Designing a minibinder against phage shock protein E

The target is phage shock protein E from Aquitalea, or possibly one domain of it. Its binding site spans helices and neighbouring loops, where methionines and other nonpolar side chains lie among charged and polar ones.

Target sequence: MKHLFGALLGGVTAAAFAHRMLSGTTSRLVIDVGSSEEFSTEHIPGARSLPLEQLEQQVASTIPDPATPLTLYCRTGEKARLAAERLRSLGYTHIESVSGMREAMQKLHQLL

Starting binder, a helical protein of 65 residues: SEEEEDRRKLVRLFKIISRQMLKYKASGKEEDKKKEDKLFRLQFKILKGAVTHKEGMKEYNEILA

Here is the predicted structure of the unmutated complex.
């Protein structure tokens, strides 16, 4: 319901705003490897969804350049570590995994 | 522009919040754990564009109080 919130959001999406906050500092991507349901419930604004269970099927469209620096997070850390290992086996070379959203937000602080 | 200046101030506030959250996490006190959570939620508002810098700073000060 974009129209319902148009006046409150001023025509800027949360993803677009998050991207502008990070502009000029890094090309690093924040990747949420939780399930699609977890992502829909809550995720870091600007993060891309790449569920661990669908990783091999979706990674090429989600992260086209294997050299892109990545910060992976989930809700408890286990999925992020597993996702990192799989992505490395697929040729992704610059991967950092963290245990959860709080830790990922702290990494955004260092990038800003 | 005023929008870009507000964004730069929000980035600075985001960093201040991160440092304060680490202090509250290290404290171990239940009261400070509650403040840390409120600061985390304020960071979400900042990333979503839901607050101006003035509004974010006001909420930050209320949480610390």
């Amino acid at each position: 319901m974009k129209h319902l919130f148009g006046a409150l959001l001023g025509g800027v999406t949360a993803a677009a705003f998050a991207h502008r906050m990070l502009s000029g500092t890094t090309s690093r991507l924040v990747i949420d490897v939780g399930s699609s349901e977890e992502f829909s419930t809550e995720h870091i604004p600007g993060a891309r969804s790449l569920p661990l269970e669908q990783l091999e099927q979706q990674v090429a469209s989600t992260i086209p350049d294997p050299a892109t620096p990545l910060t992976l997070y989930c809700r408890t850390g286990e999925k992020a570590r597993l996702a990192a290992e799989r992505l490395r086996s697929l040729g992704y070379t610059h991967i950092e995994s963290v245990s959860g959203m709080r830790e990922a937000m702290q990494k955004l602080h260092q990038l800003l | 522009s005023e929008e870009e200046e507000d964004r730069r101030k929000l980035v600075r506030l985001f960093k201040i919040i991160s440092r304060q959250m680490l202090k509250y996490k290290a404290s171990g006190k239940e009261e400070d754990k509650k403040k840390e959570d409120k600061l985390f939620r304020l960071q979400f508002k900042i990333l979503k564009g839901a607050v101006t810098h003035k509004e974010g700073m006001k909420e930050y000060n209320e949480i610390l109080a």

Every structure and every effect on binding described here comes from computation, not from experiment. Each design mutates the baseline, meaning the best binder so far. Target residues are labelled as such; all others belong to the binder.

1. Q: In helix 2, Glu36 and Asp37 form salt bridges with target Arg102. Does putting lysine in place of Glu36 and methionine in place of Asp37 weaken binding? A: Yes, predicted binding falls sharply, and no reliable pose emerges. Removing both acids and setting a positive charge beside the arginine probably spoils the electrostatic match.

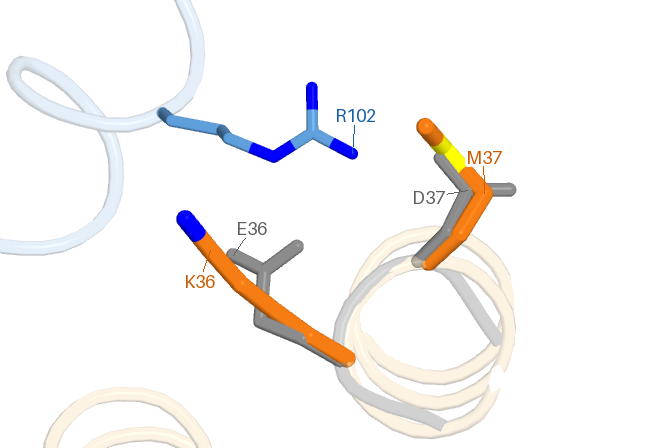
Lys36 and Met37 overlaid on the earlier pose near target Arg102, with old side chains gray, new ones orange and target residues blue. Only one of the repeated predictions is pictured each time, with dashes for its possible hydrogen bonds; the text goes by what most predictions agree on, which may be fewer bonds.

2. Q: In helix 2, Gln43 touches target Met105, Phe44 covers target Glu42 through Pro45, Met101 and Met105, and Lys48 meets target Ala14 and Pro45. What is expected from aspartate in place of Gln43, methionine in place of Phe44 and alanine in place of Lys48? A: Binding likely improves, and this becomes the baseline. Asp43 keeps target Met105, Met44 touches target Glu42, Ile44, Pro45 and Met105, and Ala48 keeps target Pro45. Phe14 also reaches target Met21. Slimmer side chains may let the helices settle better, though no single mutation can take credit.

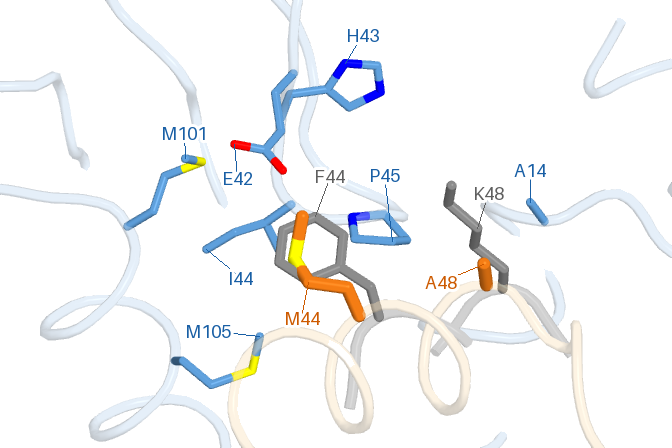
Met44 and Ala48 with target Ala14, Glu42 through Pro45, Met101 and Met105.

3. Q: Phe14 in helix 1 nestles among target Met21, Met105, Leu108, His109 and Leu112. Arg41 in helix 2 pairs with target Glu42, and loop residue Gly49 grazes target Phe5, Leu9 and Phe17. How does the binder fare with threonine in place of Phe14, tyrosine in place of Arg41 and leucine in place of Gly49? A: Far worse in the prediction, with no dependable placement. Losing the ring's packing is a plausible cause, but the other mutations may contribute.

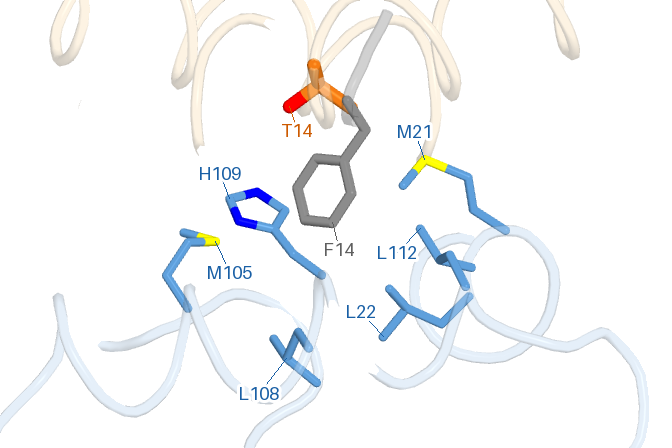
Thr14 overlaid on the earlier pose, with target Met21, Met105, Leu108, His109 and Leu112.

4. Q: Phe14 occupies that same patch, and Asp43 rests on target Met105. True or false: leucine in place of Phe14 and serine in place of Asp43 would cost some binding. A: True, modelled binding drops. Leu14 retains only target Leu112, and Ser43 hardly reaches target Met105. Both replacements seem too small to preserve the packing.

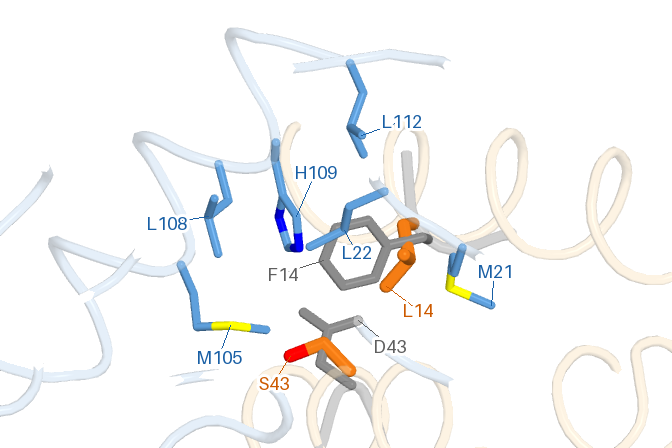
Leu14 and Ser43 with target Met21, Met105, Leu108, His109 and Leu112.

5. Q: Lys15 in helix 1 lies against target Leu112 and hydrogen-bonds to its backbone, while Phe40 in helix 2 contacts target Met101, Arg102 and Met105. Which way does binding move with phenylalanine in place of Lys15 and leucine in place of Phe40? A: Steeply downward, as computed, and the binder's position becomes uncertain. The lost hydrogen bond, the lost ring at position 40, or both could be responsible.

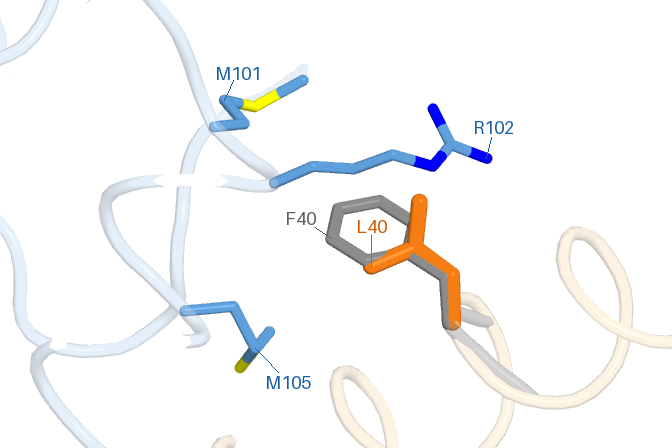
Leu40 overlaid on the earlier pose, with target Met101, Arg102 and Met105.

6. Q: Ala48 sits against target Pro45. If built, would a design with threonine in place of Ala48 beat the baseline? A: Probably not; it is predicted to fall short. Thr48 touches target Ala14 and Pro45, but Met44 loses target Ile44. The branched side chain may nudge the helix away from this target loop.

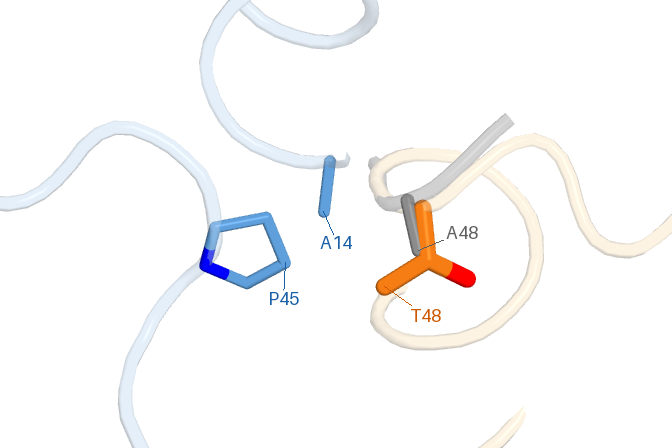
Thr48 with target Ala14 and Pro45.

7. Q: Arg41 forms a salt bridge with target Glu42 but also lies near the positive target Arg102. Does aspartate in place of Arg41 weaken binding? A: Yes, it is expected to. Asp41 puts a negative charge beside target Glu42, presumably turning attraction into repulsion.

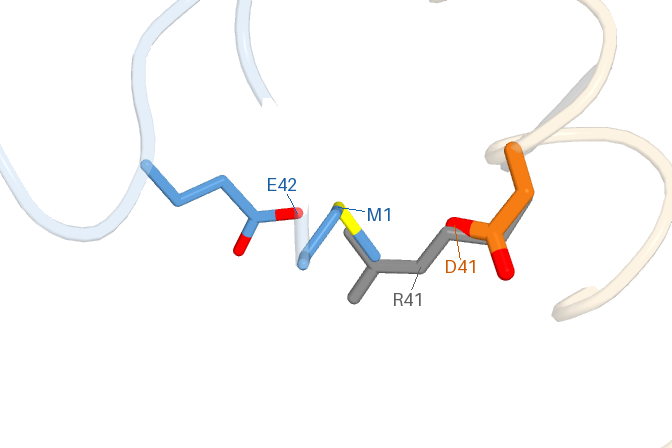
Asp41 with target Met1 and Glu42.

8. Q: Phe40 lies across target Met101, Arg102 and Met105. What is the expected outcome of glutamine in place of Phe40? A: Binding is likely much impaired, and no convincing complex forms in the model. This lone mutation suggests that a polar amide cannot replace a broad nonpolar ring against the methionines.

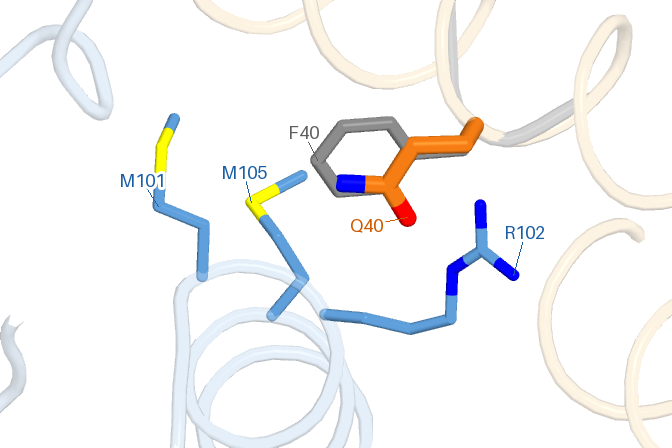
Gln40 with target Met101, Arg102 and Met105.

9. Q: Ser18 in helix 1 contacts target His109. How does glycine in place of Ser18 fare against the baseline? A: It fares far better in the prediction and is carried forward. Gly18 only brushes target His109, while Phe14 gains a backbone hydrogen bond with that histidine. Glycine usually destabilizes helices, but here removing the side chain may give the histidine room to approach.

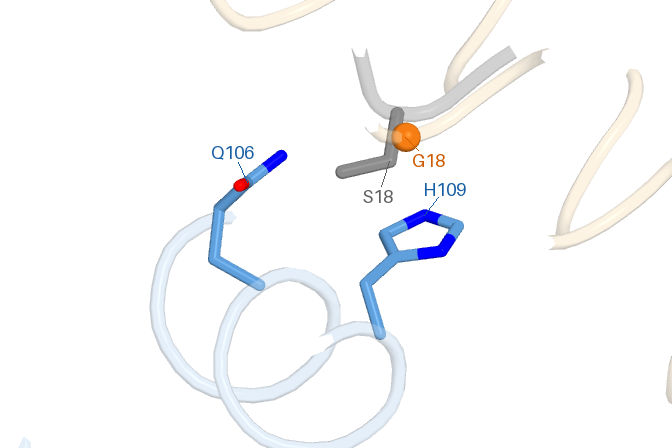
Gly18 with target Gln106 and His109.

10. Q: Asp43 touches target Met105 and now hydrogen-bonds to target His109. True or false: phenylalanine in place of Asp43 would cost some binding. A: True, the computed loss is large, and no trustworthy pose remains. The ring cannot supply that hydrogen bond and may also crowd the site.

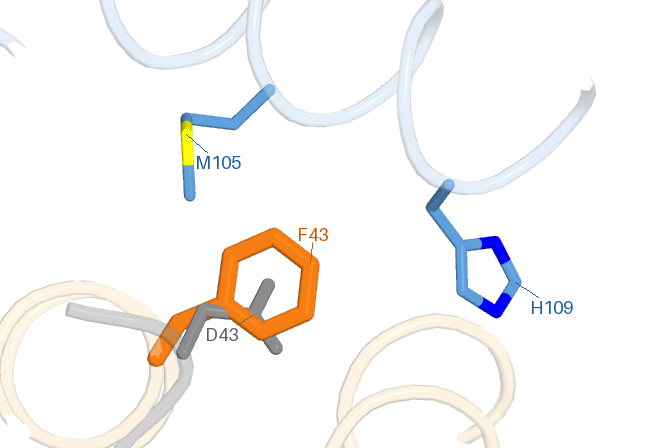
Phe43 with target Met105 and His109.

11. Q: In helix 1, Glu4 has no lasting target contact, and the binder's Met21 skims target His109. Which way does binding move with aspartate in place of Glu4 and glutamine in place of Met21? A: Upward in the model, so both mutations join the baseline. Gln21 hydrogen-bonds to target His109, and Lys25 gains a hydrogen bond to target Gln106. Asp4 stays out of contact, making glutamine the likelier contributor, though it is not tested alone.

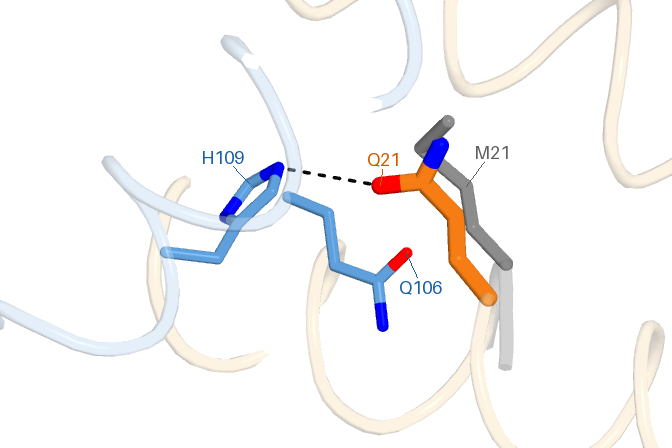
Gln21 with target Gln106 and His109.

12. Q: Gly18 grazes target His109, and Glu55 in helix 3 touches and hydrogen-bonds to target His3. Would threonine in place of Gly18 and histidine in place of Glu55 beat the baseline? A: Probably not; predicted binding falls far short. His55 has no stable contact, and Thr18 presses against target His109. Val11 and Lys15 gain contacts, but Phe14 and Gln21 lose their hydrogen bonds with target His109. Crowding there and the release of target His3 may both matter.

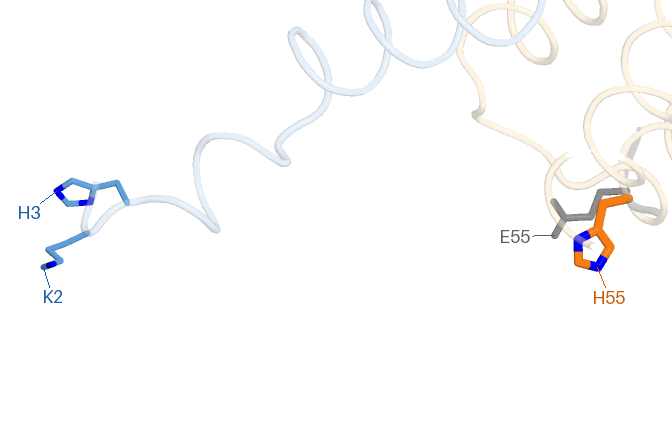
His55 with target Lys2 and His3.

13. Q: Asp43 contacts target Met105 and His109, while Met44 meets target Glu42, Ile44, Pro45 and Met105. Does putting lysine in place of Asp43 and leucine in place of Met44 weaken binding? A: Yes, greatly, according to the model. Lys43 keeps target Met105 but, like Phe14 and Gln21, no longer hydrogen-bonds to target His109. Leu44 touches target Met101 and Met105 and leaves the loop. The pair appears to disturb both polar bonding and packing.

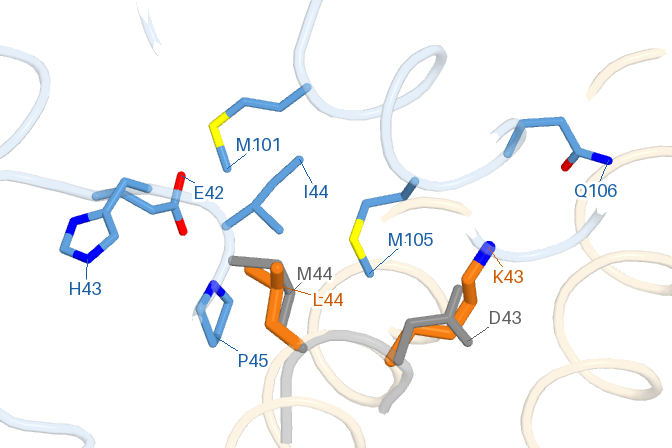
Lys43 and Leu44 with target Glu42 through Pro45, Met101, Met105 and Gln106.

14. Q: Gly18 lies just within reach of target His109, and Arg41 pairs with target Glu42. What is expected from arginine in place of Gly18 and lysine in place of Arg41? A: Binding is likely far weaker. Arg18 leans on target Gln106 and His109, which lose their hydrogen bonds with Lys25 and Gln21. Lys41 keeps the charge but not the salt bridge. Bulk at position 18 and shorter reach at 41 are both plausible causes.

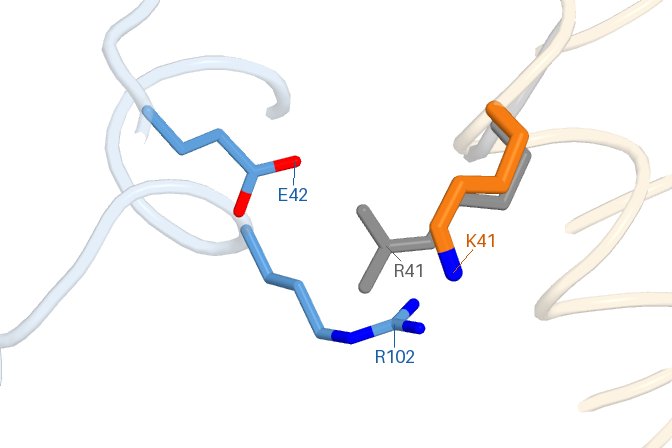
Lys41 with target Glu42 and Arg102.

15. Q: Arg7 in helix 1 rests against target Met21 and the like-charged target Arg20. How does methionine in place of Arg7 fare? A: About equally in the prediction, so the baseline keeps Arg7. Met7 touches target Phe17, Arg20 and Met21, and Leu47 reaches target Leu22. The contacts do not explain why added packing and less repulsion bring no gain.

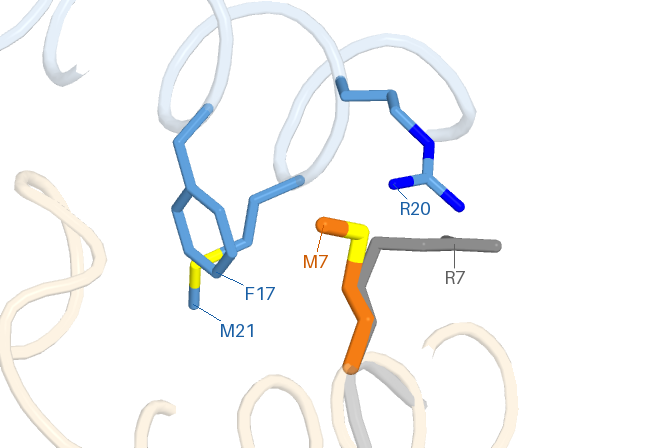
Met7 with target Phe17, Arg20 and Met21.

16. Q: Leu47 in helix 2 fits among target Met21, Pro45 and Met105. True or false: proline in place of Leu47 would cost some binding. A: True, and the predicted cost is large. Pro47 contacts target Ala18, Met21, Leu22 and Pro45, but target Met105 parts from both this position and Phe40, and Met44 loses target Glu42. Proline lacks a backbone amide hydrogen and probably distorts the helix.

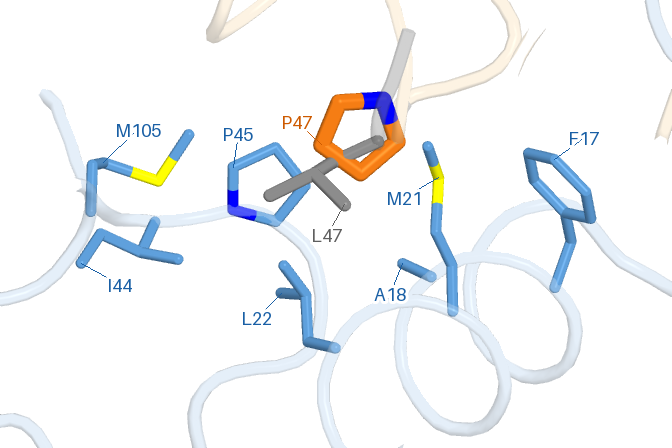
Pro47 with target Ala18, Met21, Leu22, Pro45 and Met105.

17. Q: Phe14 touches target Met21, Met105, Leu108 and Leu112, and both contacts and shares a backbone hydrogen bond with target His109. Which way does binding move with histidine in place of Phe14? A: Sharply downward, as modelled. His14 touches only target Met21 and His109, hydrogen-bonding to the methionine's backbone. Gln21 loses its bond to target His109, and Met44 loses target Met105. A smaller, polar ring seems to fill this largely nonpolar patch poorly.

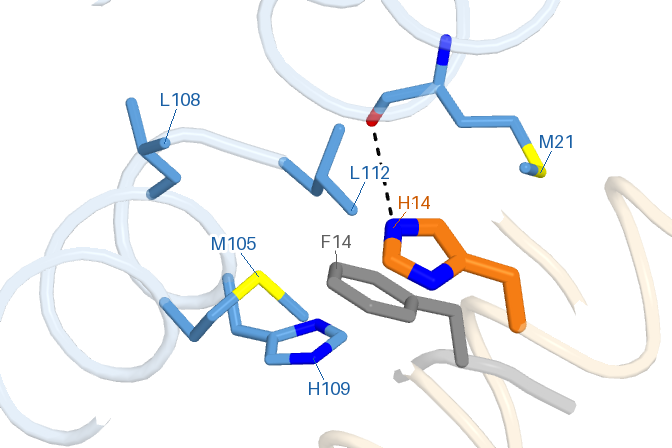
His14 with target Met21, Met105, Leu108, His109 and Leu112.

The best overall is design 11, predicted to bind far better than the starting binder, with a confidently modelled interface. It carries Asp4, Gly18, Gln21, Asp43, Met44 and Ala48.

Final sequence: SEEDEDRRKLVRLFKIIGRQQLKYKASGKEEDKKKEDKLFRLDMKILAGAVTHKEGMKEYNEILA

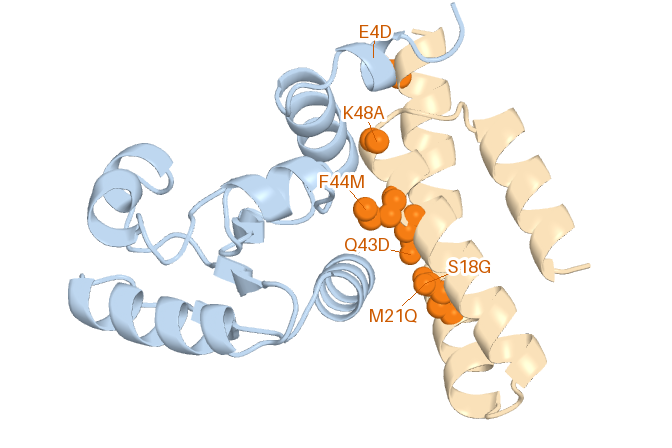
The final complex, with the target pale blue, the binder pale orange and side chains that differ from the start as orange spheres.

Against this target, the predictions favor a nonpolar core around target Met21, Pro45 and Met105: phenylalanines at binder positions 14 and 40, leucine at 47 and a small alanine at 48. Flexible methionine appears to suit position 44, though it is never tested alone.

Around target His109, they favor room and hydrogen-bond partners, supplied by Gly18, Gln21 and Asp43. Matching charges border the core, with Glu36 and Asp37 facing target Arg102, and Arg41 facing target Glu42. Lys25 and Glu55 add modelled hydrogen bonds to target Gln106 and His3.

The predictions argue against smaller or polar replacements for either phenylalanine, proline at 47, an acid at 41, a bulky ring at 43 and, less directly, large side chains at 18. A new contact is no sure benefit, especially when it displaces existing packing or the hydrogen bonds to target His109.